# A helical minibinder against an archaeal MarR family regulator

Target, an archaeal MarR family transcriptional regulator: MIYKIFLIDADNGISLLEVTFKAFKESKSTVQDEILAAFFNAVNIMIDKVQEAMAKGRRMNEMTRVLESEESTIIIYYHPLSRVLFSSISDADDDTEKIKVSINKIGNRFWKKHKGDLKVYRTTTEKNRFDAFKAEIENLSLGGRIAEIFPKILIIKSVLEKILSMGMINELEFKVALKCNGQNSPLKISRICDISKTEINDVLKKLEQLDIIRF

Starting binder, 72 residues: NRLLVHANVMRSLFESLLKDSLSKSLYKFFMKELNELLKEAKDDPEIRKKIKKLMKEVEKEYKKFQKKKKKS

In silico complex, binder last:
């Protein structure tokens, strides 16, 4: 799930808009702290590059940064026409490419609908001209759910038991497949089965290759 | 003014994260980065004042977080 989407003016570093779909209050703060520190650093680096290019009379090209951790993924997208950073914080098991597509659409829609408001904001510093855009962000991200993945088992348990007895999968892979009910994310399954993000991704790939599950 | 832009980024992201609680690790990170900006702004009293104001706000919010955590 996408937790938050931020719009940051690259000209001055001030937040234009924030949408929160889910709070972090149940997350592991230490893991989140490391990726949030990386986020601050990446935003500053990207803004420095934008401002260096502008000082040389150049326009910086479109750019995307992806920051990954065990629990979370952060995407930072620079939209050159608007000079705005569009960023998301999401679960690490969301489909990163679907989030990128959503953020690109959000950036293009923001420019199309609000380029005049952005000009007024930058010349007068009047706030709150962008609150109506929150609904567009929610629609283009499906309320933060656009990139969720829920693996689903394709076979009945008795067939899965035969596959286990044949040695095609091990006990862990069998337990993981039983949790693929179309309602559990890969990270939720990894917590239930007490395995790492890398391990759950490898198991789910194998189960999909064997046609035991679909995404 | 690059230093002011960096301080604005720190403020913008700090304010959004207050809704989700401020950790000890993030507090240390923010204060470290703000101190580095303060060093770079040694010759600009107006920018130094803005950075110091933000540092006080960060410290105030961290103290609130510590009190809330001890009660839970």

## The site

The site combined a hydrophobic face of the target (Phe6, Leu36, Ala37, Phe39, Phe40 and Val43), a loop around Asn12 and Gly13, and a rim of charged residues. The binder's helix 1 ran from target Asp48, past the loop, to target Leu36. In the binder's connecting loop, Asp20 paired with target Lys4 and Ser23 with target Asp33, and helix 2 then lay over the target's Leu36, Ala37 and Phe40.

Every structure here, and every gain, loss or tie, was computed rather than measured. Each variant carried several swaps in the binder and was compared with the parent, the best design up to that point.

## The Phe40 patch and the Gly13 loop

The first variant, Val5 to Ala, Ser25 to Gly and Phe29 to Ser, was expected to be a weaker binder. Ala5 still touched target Asn12, but Ser29 gave up the phenyl ring's packing on target Ala37 and Phe40, and binder Arg2 lost its salt bridge to target Asp48. Uncovering that hydrophobic patch probably hurt, and glycine may also have loosened helix 2.

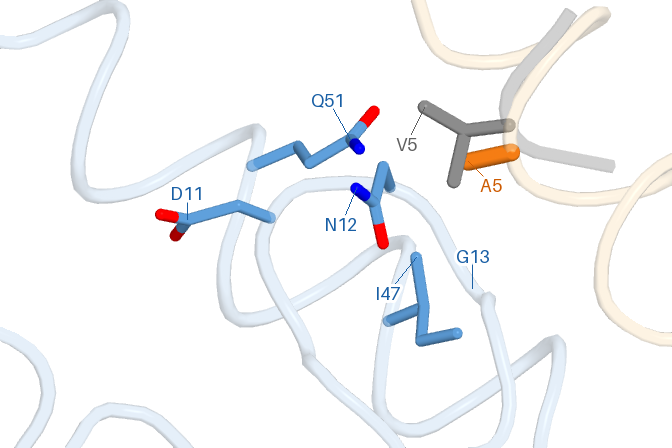
Val5 to Ala near target Asn12, Ile47 and Gln51, with the old side chain gray, the new one orange and target residues blue. Here and below, any dashes link polar atoms that lie close in one sampled model; the description keeps to bonds found in a majority of the models.

Asn8 to Trp, Ser16 to Tyr and Ser25 to Gln gave what was expected to be a much weaker binder. It could not be placed reliably, so its contacts were unknown. In the parent, Asn8 hydrogen-bonded to the backbone of target Asn12 and Ser16 lay against target Phe6, and large rings may have crowded both spots.

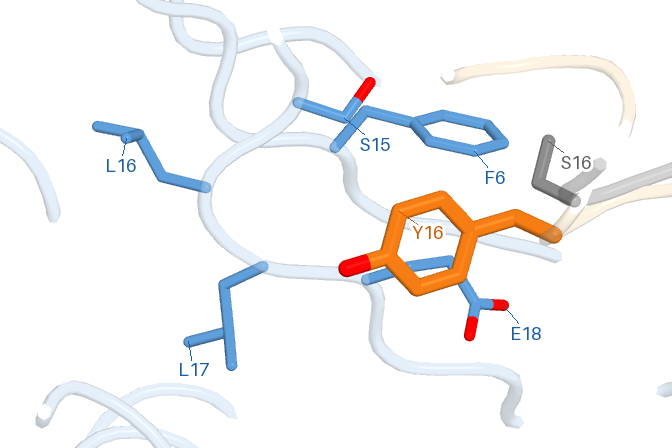
Ser16 to Tyr, with target Phe6, Ser15 and Glu18.

With His6 to Tyr, Val9 to Tyr and Phe30 to Val, the prediction was again for a much weaker binder, and no dependable binding mode emerged. His6 had hydrogen-bonded to target Asp48, while Val9 had packed on target Gly13 and Val43. Tyr9 might have buried a hydroxyl without a partner, though any of the swaps could have contributed.

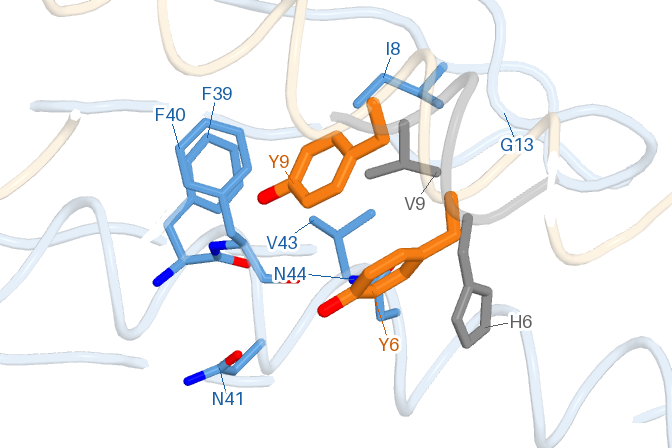
Val9 to Tyr and His6 to Tyr, laid onto the parent's pose near target Gly13, Phe40, Val43 and Asn44.

## Helix 2 and the connecting loop

Swapping Leu26 to Lys and Phe29 to Asp was expected to make a weaker binder. Lys26 stayed against target Asp33 but left Leu36, and Asp29 held no lasting contact. Charged side chains are poor covers for a hydrophobic surface, which likely explained the loss.

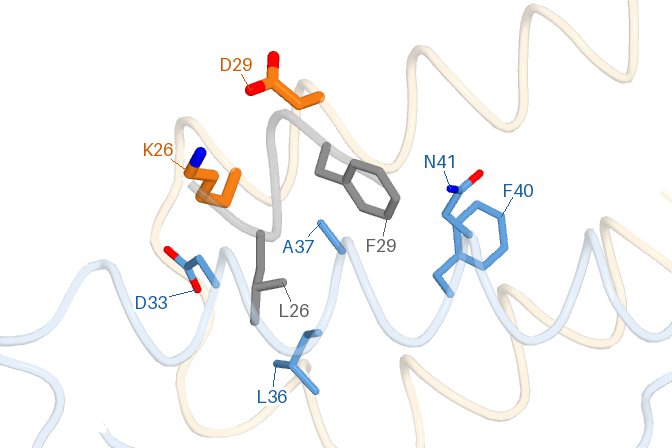
Leu26 to Lys and Phe29 to Asp, with target Asp33, Leu36, Ala37 and Phe40.

A variant combining Ser23 to Val, Phe29 to Tyr and Phe30 to Tyr was also expected to be a weaker binder. Valine could not keep serine's hydrogen bond to target Asp33. Tyr29 touched target Ala37 but no longer Phe40, and position 30 stayed out of steady contact. Keeping a ring at 29 had not been enough to preserve its packing.

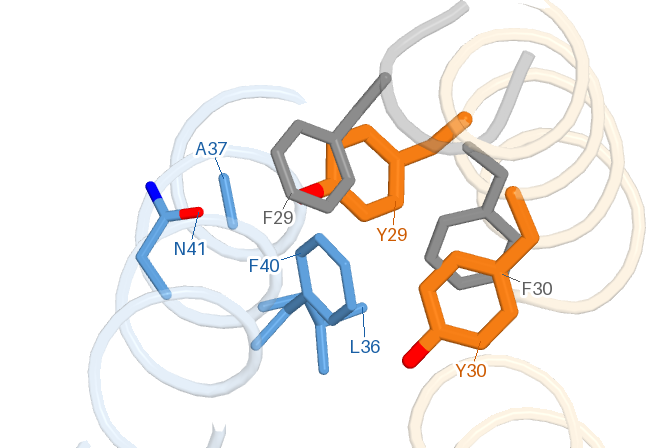
Phe29 to Tyr and Phe30 to Tyr, with target Leu36, Ala37 and Phe40.

## The middle of helix 1

Asn8 to Gly, Leu17 to Tyr and Leu26 to Phe together were expected to yield a much weaker binder. Leu17 had touched target Leu36, and Tyr17 reached further, to the target's Phe6, Phe24, Phe39 and Ile89, while Phe26 kept leucine's partners. However, Gly8 lost the hydrogen bond to the target loop, and binder Asp20 lost its salt bridge to target Lys4. The broader packing apparently did not make up for these polar anchors.

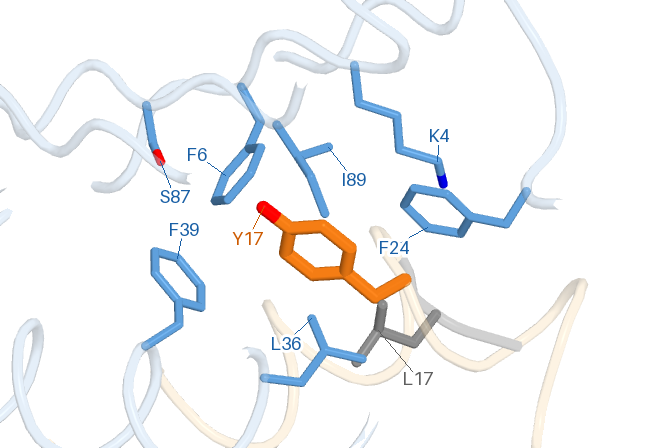
Leu17 to Tyr among target Lys4, Phe6, Phe24, Leu36, Phe39 and Ile89.

The variant with Val9 to Met, Ser16 to His and Leu26 to Val was expected to be a much weaker binder. Met9 reached target Phe40 but lost the backbone hydrogen bond to Gly13, and binder Asn8 came away from the same loop. His16 touched target Glu18 instead of Phe6, and the shorter Val26 only grazed target Asp33 and Leu36. Losing the grip on the loop was a plausible cause.

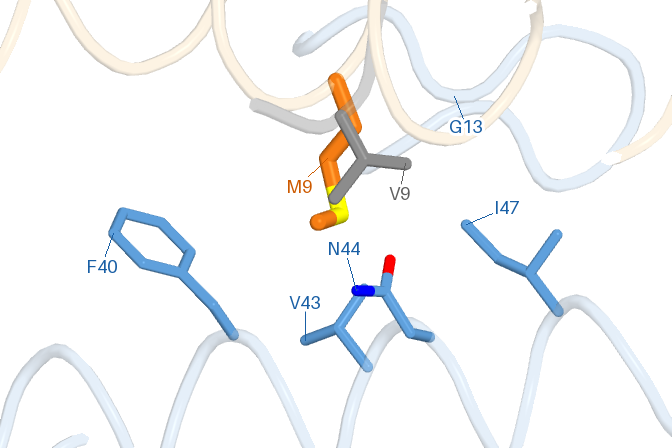
Val9 to Met, with target Gly13, Phe40 and Val43.

Leu13 to Trp with Phe14 to Tyr was expected to leave binding about the same. Trp13 kept target Phe39 and Phe40 and added Leu36, while position 14 stayed clear of the target. Binder Leu17 gained packing, but Arg2, His6 and Val9 each lost contact with a partner, so gains and losses may have cancelled. The starting design remained the parent.

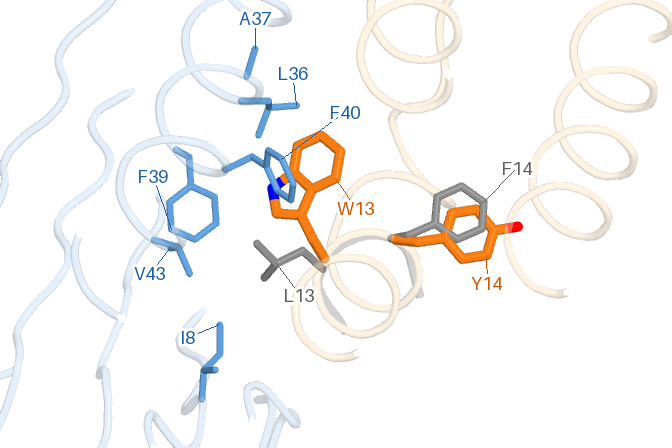
Leu13 to Trp and Phe14 to Tyr, with target Leu36, Phe39 and Phe40.

## The acidic edges at Asp33 and Asp48

His6 to Lys and Ser25 to Tyr produced a variant expected to be a stronger binder, and it became the parent. Tyr25 rested on target Asp33, which serine had only brushed. Lys6 gave up histidine's contact with target Asn44 and its hydrogen bond to Asp48, though its positive charge may have suited that acidic edge. Binder Arg2 also gained target Gln51, and binder Leu17 gained target Phe6 and Phe39. The two swaps could not be credited separately.

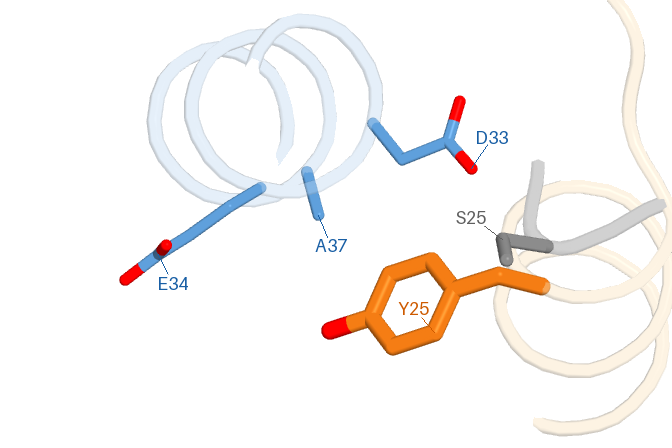
Ser25 to Tyr beside target Asp33, Glu34 and Ala37.

Against this new parent, Arg2 to Leu with Leu18 to Met was expected to be a weaker binder. Leu2 kept target Gln51 but could not form arginine's salt bridge to Asp48, and Met18 had no steady partner. Binder Lys6 picked up that salt bridge, yet Ser12 and Ser16 lost hydrogen bonds to target Gly13 and Lys4. A polar partner for target Asp48 seemed preferable at position 2.

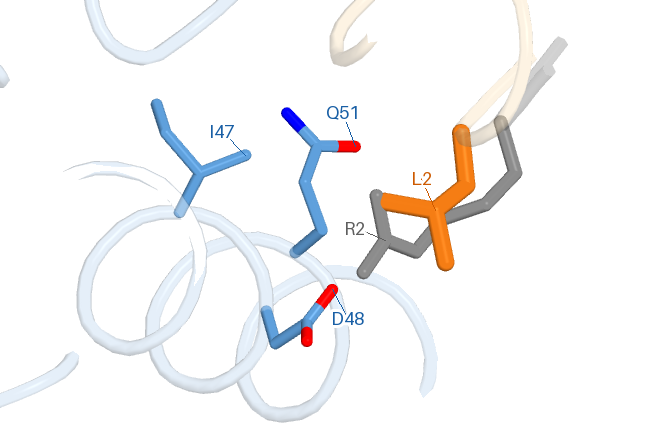
Arg2 to Leu near target Ile47, Asp48 and Gln51.

## The hydrophobic centre

For Leu13 to Arg, Leu17 to Phe and Tyr25 to Arg, the expectation was a much weaker binder. The model found no convincing placement. Leu13 had sat against target Phe40 and Val43, and Leu17 against target Phe6 and Phe39, so burying a charge at 13 was an obvious suspect, alongside crowding at 17.

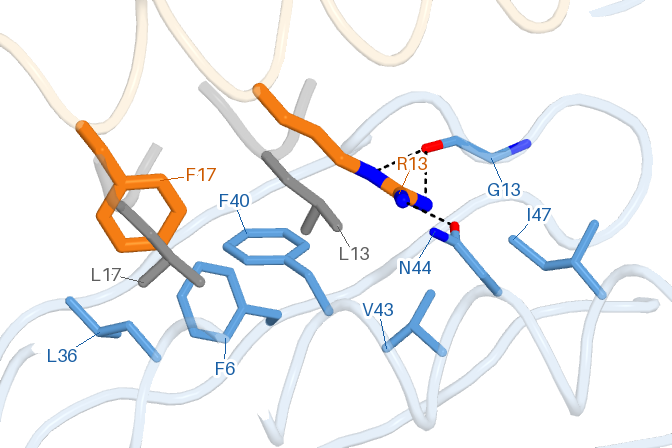
Leu17 to Phe and Leu13 to Arg, with target Phe6, Leu36, Phe40 and Val43.

Val9 to Phe, Leu13 to Phe and Phe29 to Met made a variant expected to be a stronger binder, and all were carried forward. Valine had packed only on target Gly13 in the parent. Phe9 kept the backbone hydrogen bond there and spread onto the target's Ile8, Phe40, Val43, Asn44 and Ile47. Phe13 met target Phe6, Leu36, Phe39 and Phe40, while Met29 preserved the packing on target Ala37 and Phe40.

Fuller hydrophobic burial probably outweighed some lost hydrogen bonds at binder Ser12 and Ser16. Of the larger residues tried at 9, phenylalanine lacked tyrosine's hydroxyl and kept the backbone bond that methionine lost, though the accompanying swaps differed each time.

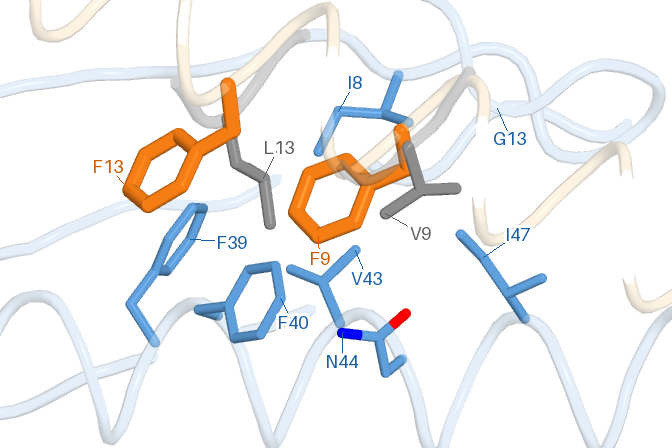
Val9 to Phe and Leu13 to Phe against target Ile8, Gly13, Phe39, Phe40, Val43 and Ile47.

Met10 to Ala, Ser21 to Ala and Glu33 to Asn came next, and the result, expected to be a stronger binder, became the parent. Binder positions 10 and 33 touched target Phe40 before and after, and Ala21 only skimmed target Phe24, Gln32 and Leu36. The contacts did not explain the gain.

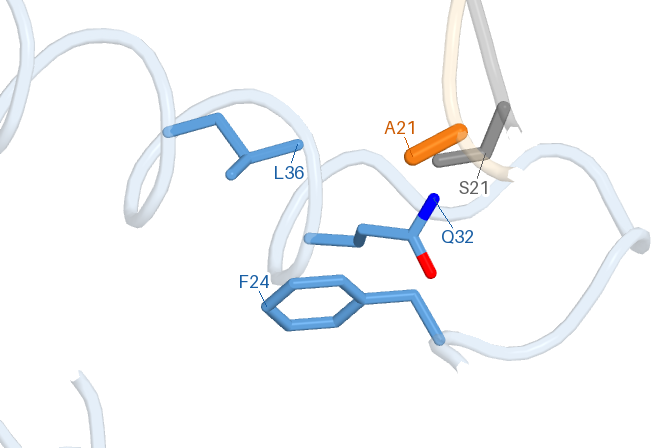
Ser21 to Ala near target Phe24, Gln32 and Leu36.

## Around the rim

Asn1 to Tyr, Lys19 to Ile and Phe30 to Tyr were together expected to give a much weaker binder. Tyr1 gained a hydrogen bond to the backbone of target Asp11, and Ile19 lost only a glancing contact with target Glu18. Phe30 had by now settled on target Phe40, and Tyr30 stayed there. These modest changes left the size of the drop unexplained.

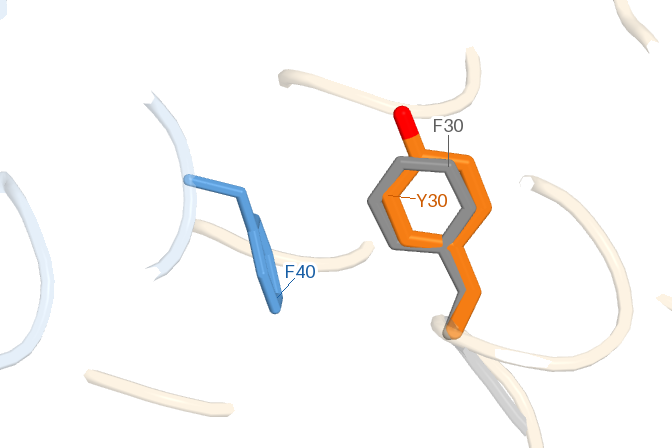
Phe30 to Tyr beside target Phe40.

A much weaker binder was also expected from Lys6 to Arg with Phe30 to Ala. In this parent Lys6 packed on target Asn44 and formed a salt bridge to Asp48, and arginine did both too. Ala30, however, lost target Phe40, and binder Ser16 and Ser23 lost hydrogen bonds to target Glu18 and Asp33. The missing ring was the likelier cause, although it was not tested alone.

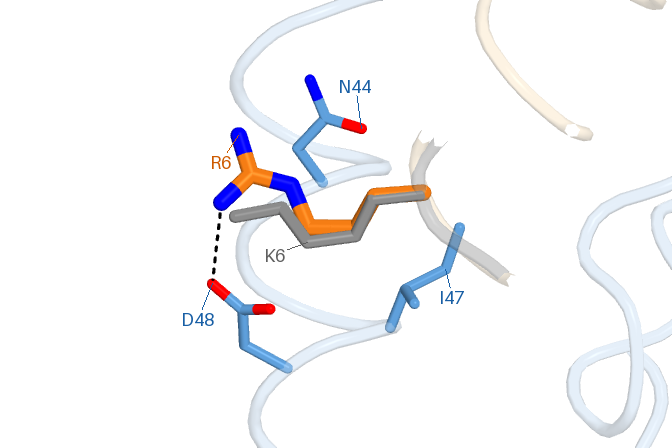
Lys6 to Arg, with target Asn44, Ile47 and Asp48.

The combination of Asn8 to Ala, Leu17 to Asp and Lys19 to His was expected to be a much weaker binder. Ala8 could not hydrogen-bond to the backbone of target Asn12, and His19 had no lasting contact. Asp17 traded packing on target Leu36 for a backbone hydrogen bond to Glu18, bringing like charges close together. Binder Asp20 also lost its salt bridge to target Lys4.

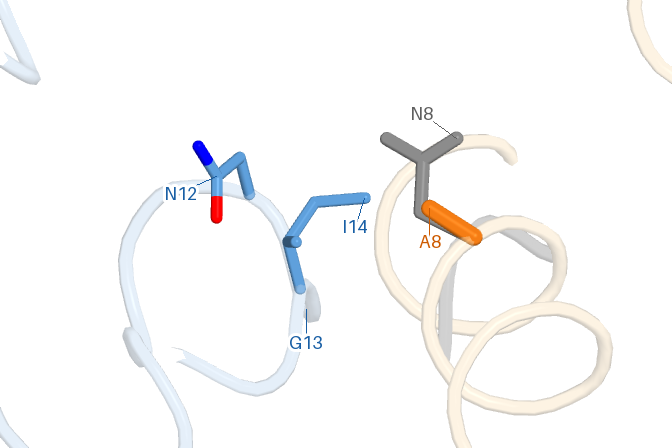
Asn8 to Ala beside target Asn12, Gly13 and Ile14.

Val5 to Tyr, Leu17 to Lys and Lys19 to Asn gave a variant expected to be a much weaker binder, with no trustworthy position on the target. Val5 had nestled among the target's Asp11, Asn12, Ile47 and Gln51, where tyrosine may have been too large. Lys17 would have put a charge where leucine had met target Leu36.

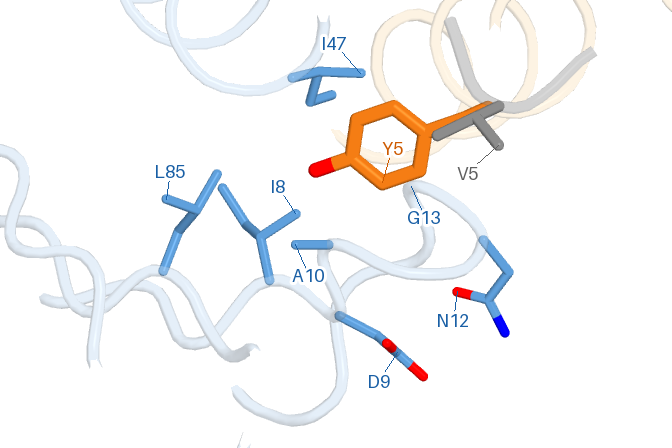
Val5 to Tyr, laid onto the parent's pose near target Asn12, Gly13 and Ile47.

With Arg2 to Asn, Ser23 to Asn and Asn33 to Glu, the variant was expected to be neither a stronger nor a weaker binder, and the parent was kept. Asn2 replaced the salt bridge to target Asp48 with a hydrogen bond, Asn23 still bonded to target Asp33, and binder Glu33 still touched target Phe40. Preserving these partnerships seemed to be enough.

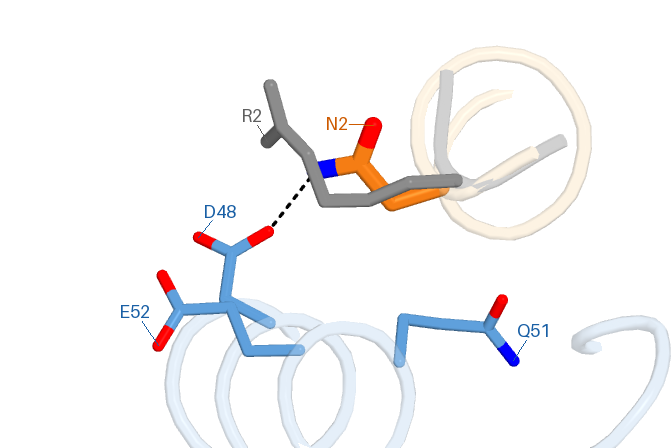
Arg2 to Asn, with target Asp48, Gln51 and Glu52.

## The whole interface

The best design carried His6 to Lys, Val9 to Phe, Met10 to Ala, Leu13 to Phe, Ser21 to Ala, Ser25 to Tyr, Phe29 to Met and Glu33 to Asn. It was expected to be a much stronger binder than the starting design, and its interface was modelled with confidence.

Final binder: NRLLVKANFARSFFESLLKDALSKYLYKMFMKNLNELLKEAKDDPEIRKKIKKLMKEVEKEYKKFQKKKKKS

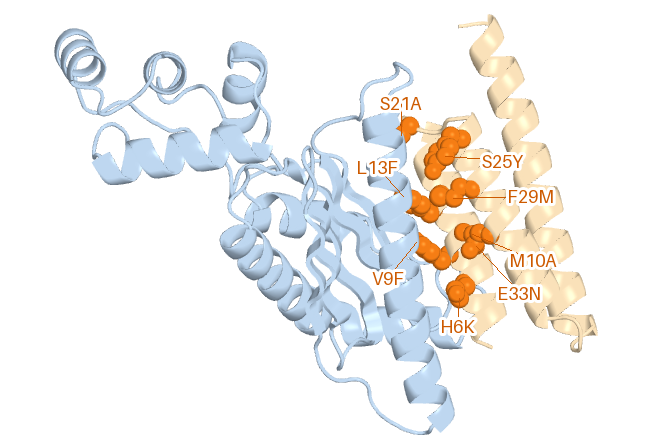
The final complex, with the target pale blue, the binder pale orange and side chains that differ from the start as orange spheres.

Since no swap was tested alone, the lessons for individual positions were inferences. At the centre, the predictions favored phenylalanine at binder positions 9 and 13, covering the target's face from Phe6 across Phe40 to Ile47. Around these they favored Val5, Leu17 and Leu26, methionine or phenylalanine at 29, and Phe30 against target Phe40. Alanine sufficed at 10.

At the edges, they favored Asn8 and the backbone of residue 9 bonded to the target's Asn12–Gly13 loop, a small serine at 16, and Asp20 paired with target Lys4. Target Asp48 was well served by Lys6 with arginine or asparagine at 2, and target Asp33 by Tyr25 with serine or asparagine at 23.

The predictions disfavored charges at binder positions 13, 17, 26 and 29, bulky rings at 5, 8, 16 and 17, and tyrosine at 9, 29 and 30. Every variant that replaced Lys19 also fared poorly, though its contacts suggested no reason. Overall, the predictions favored filling the hydrophobic centre while keeping the hold on the target's loop and charged rim.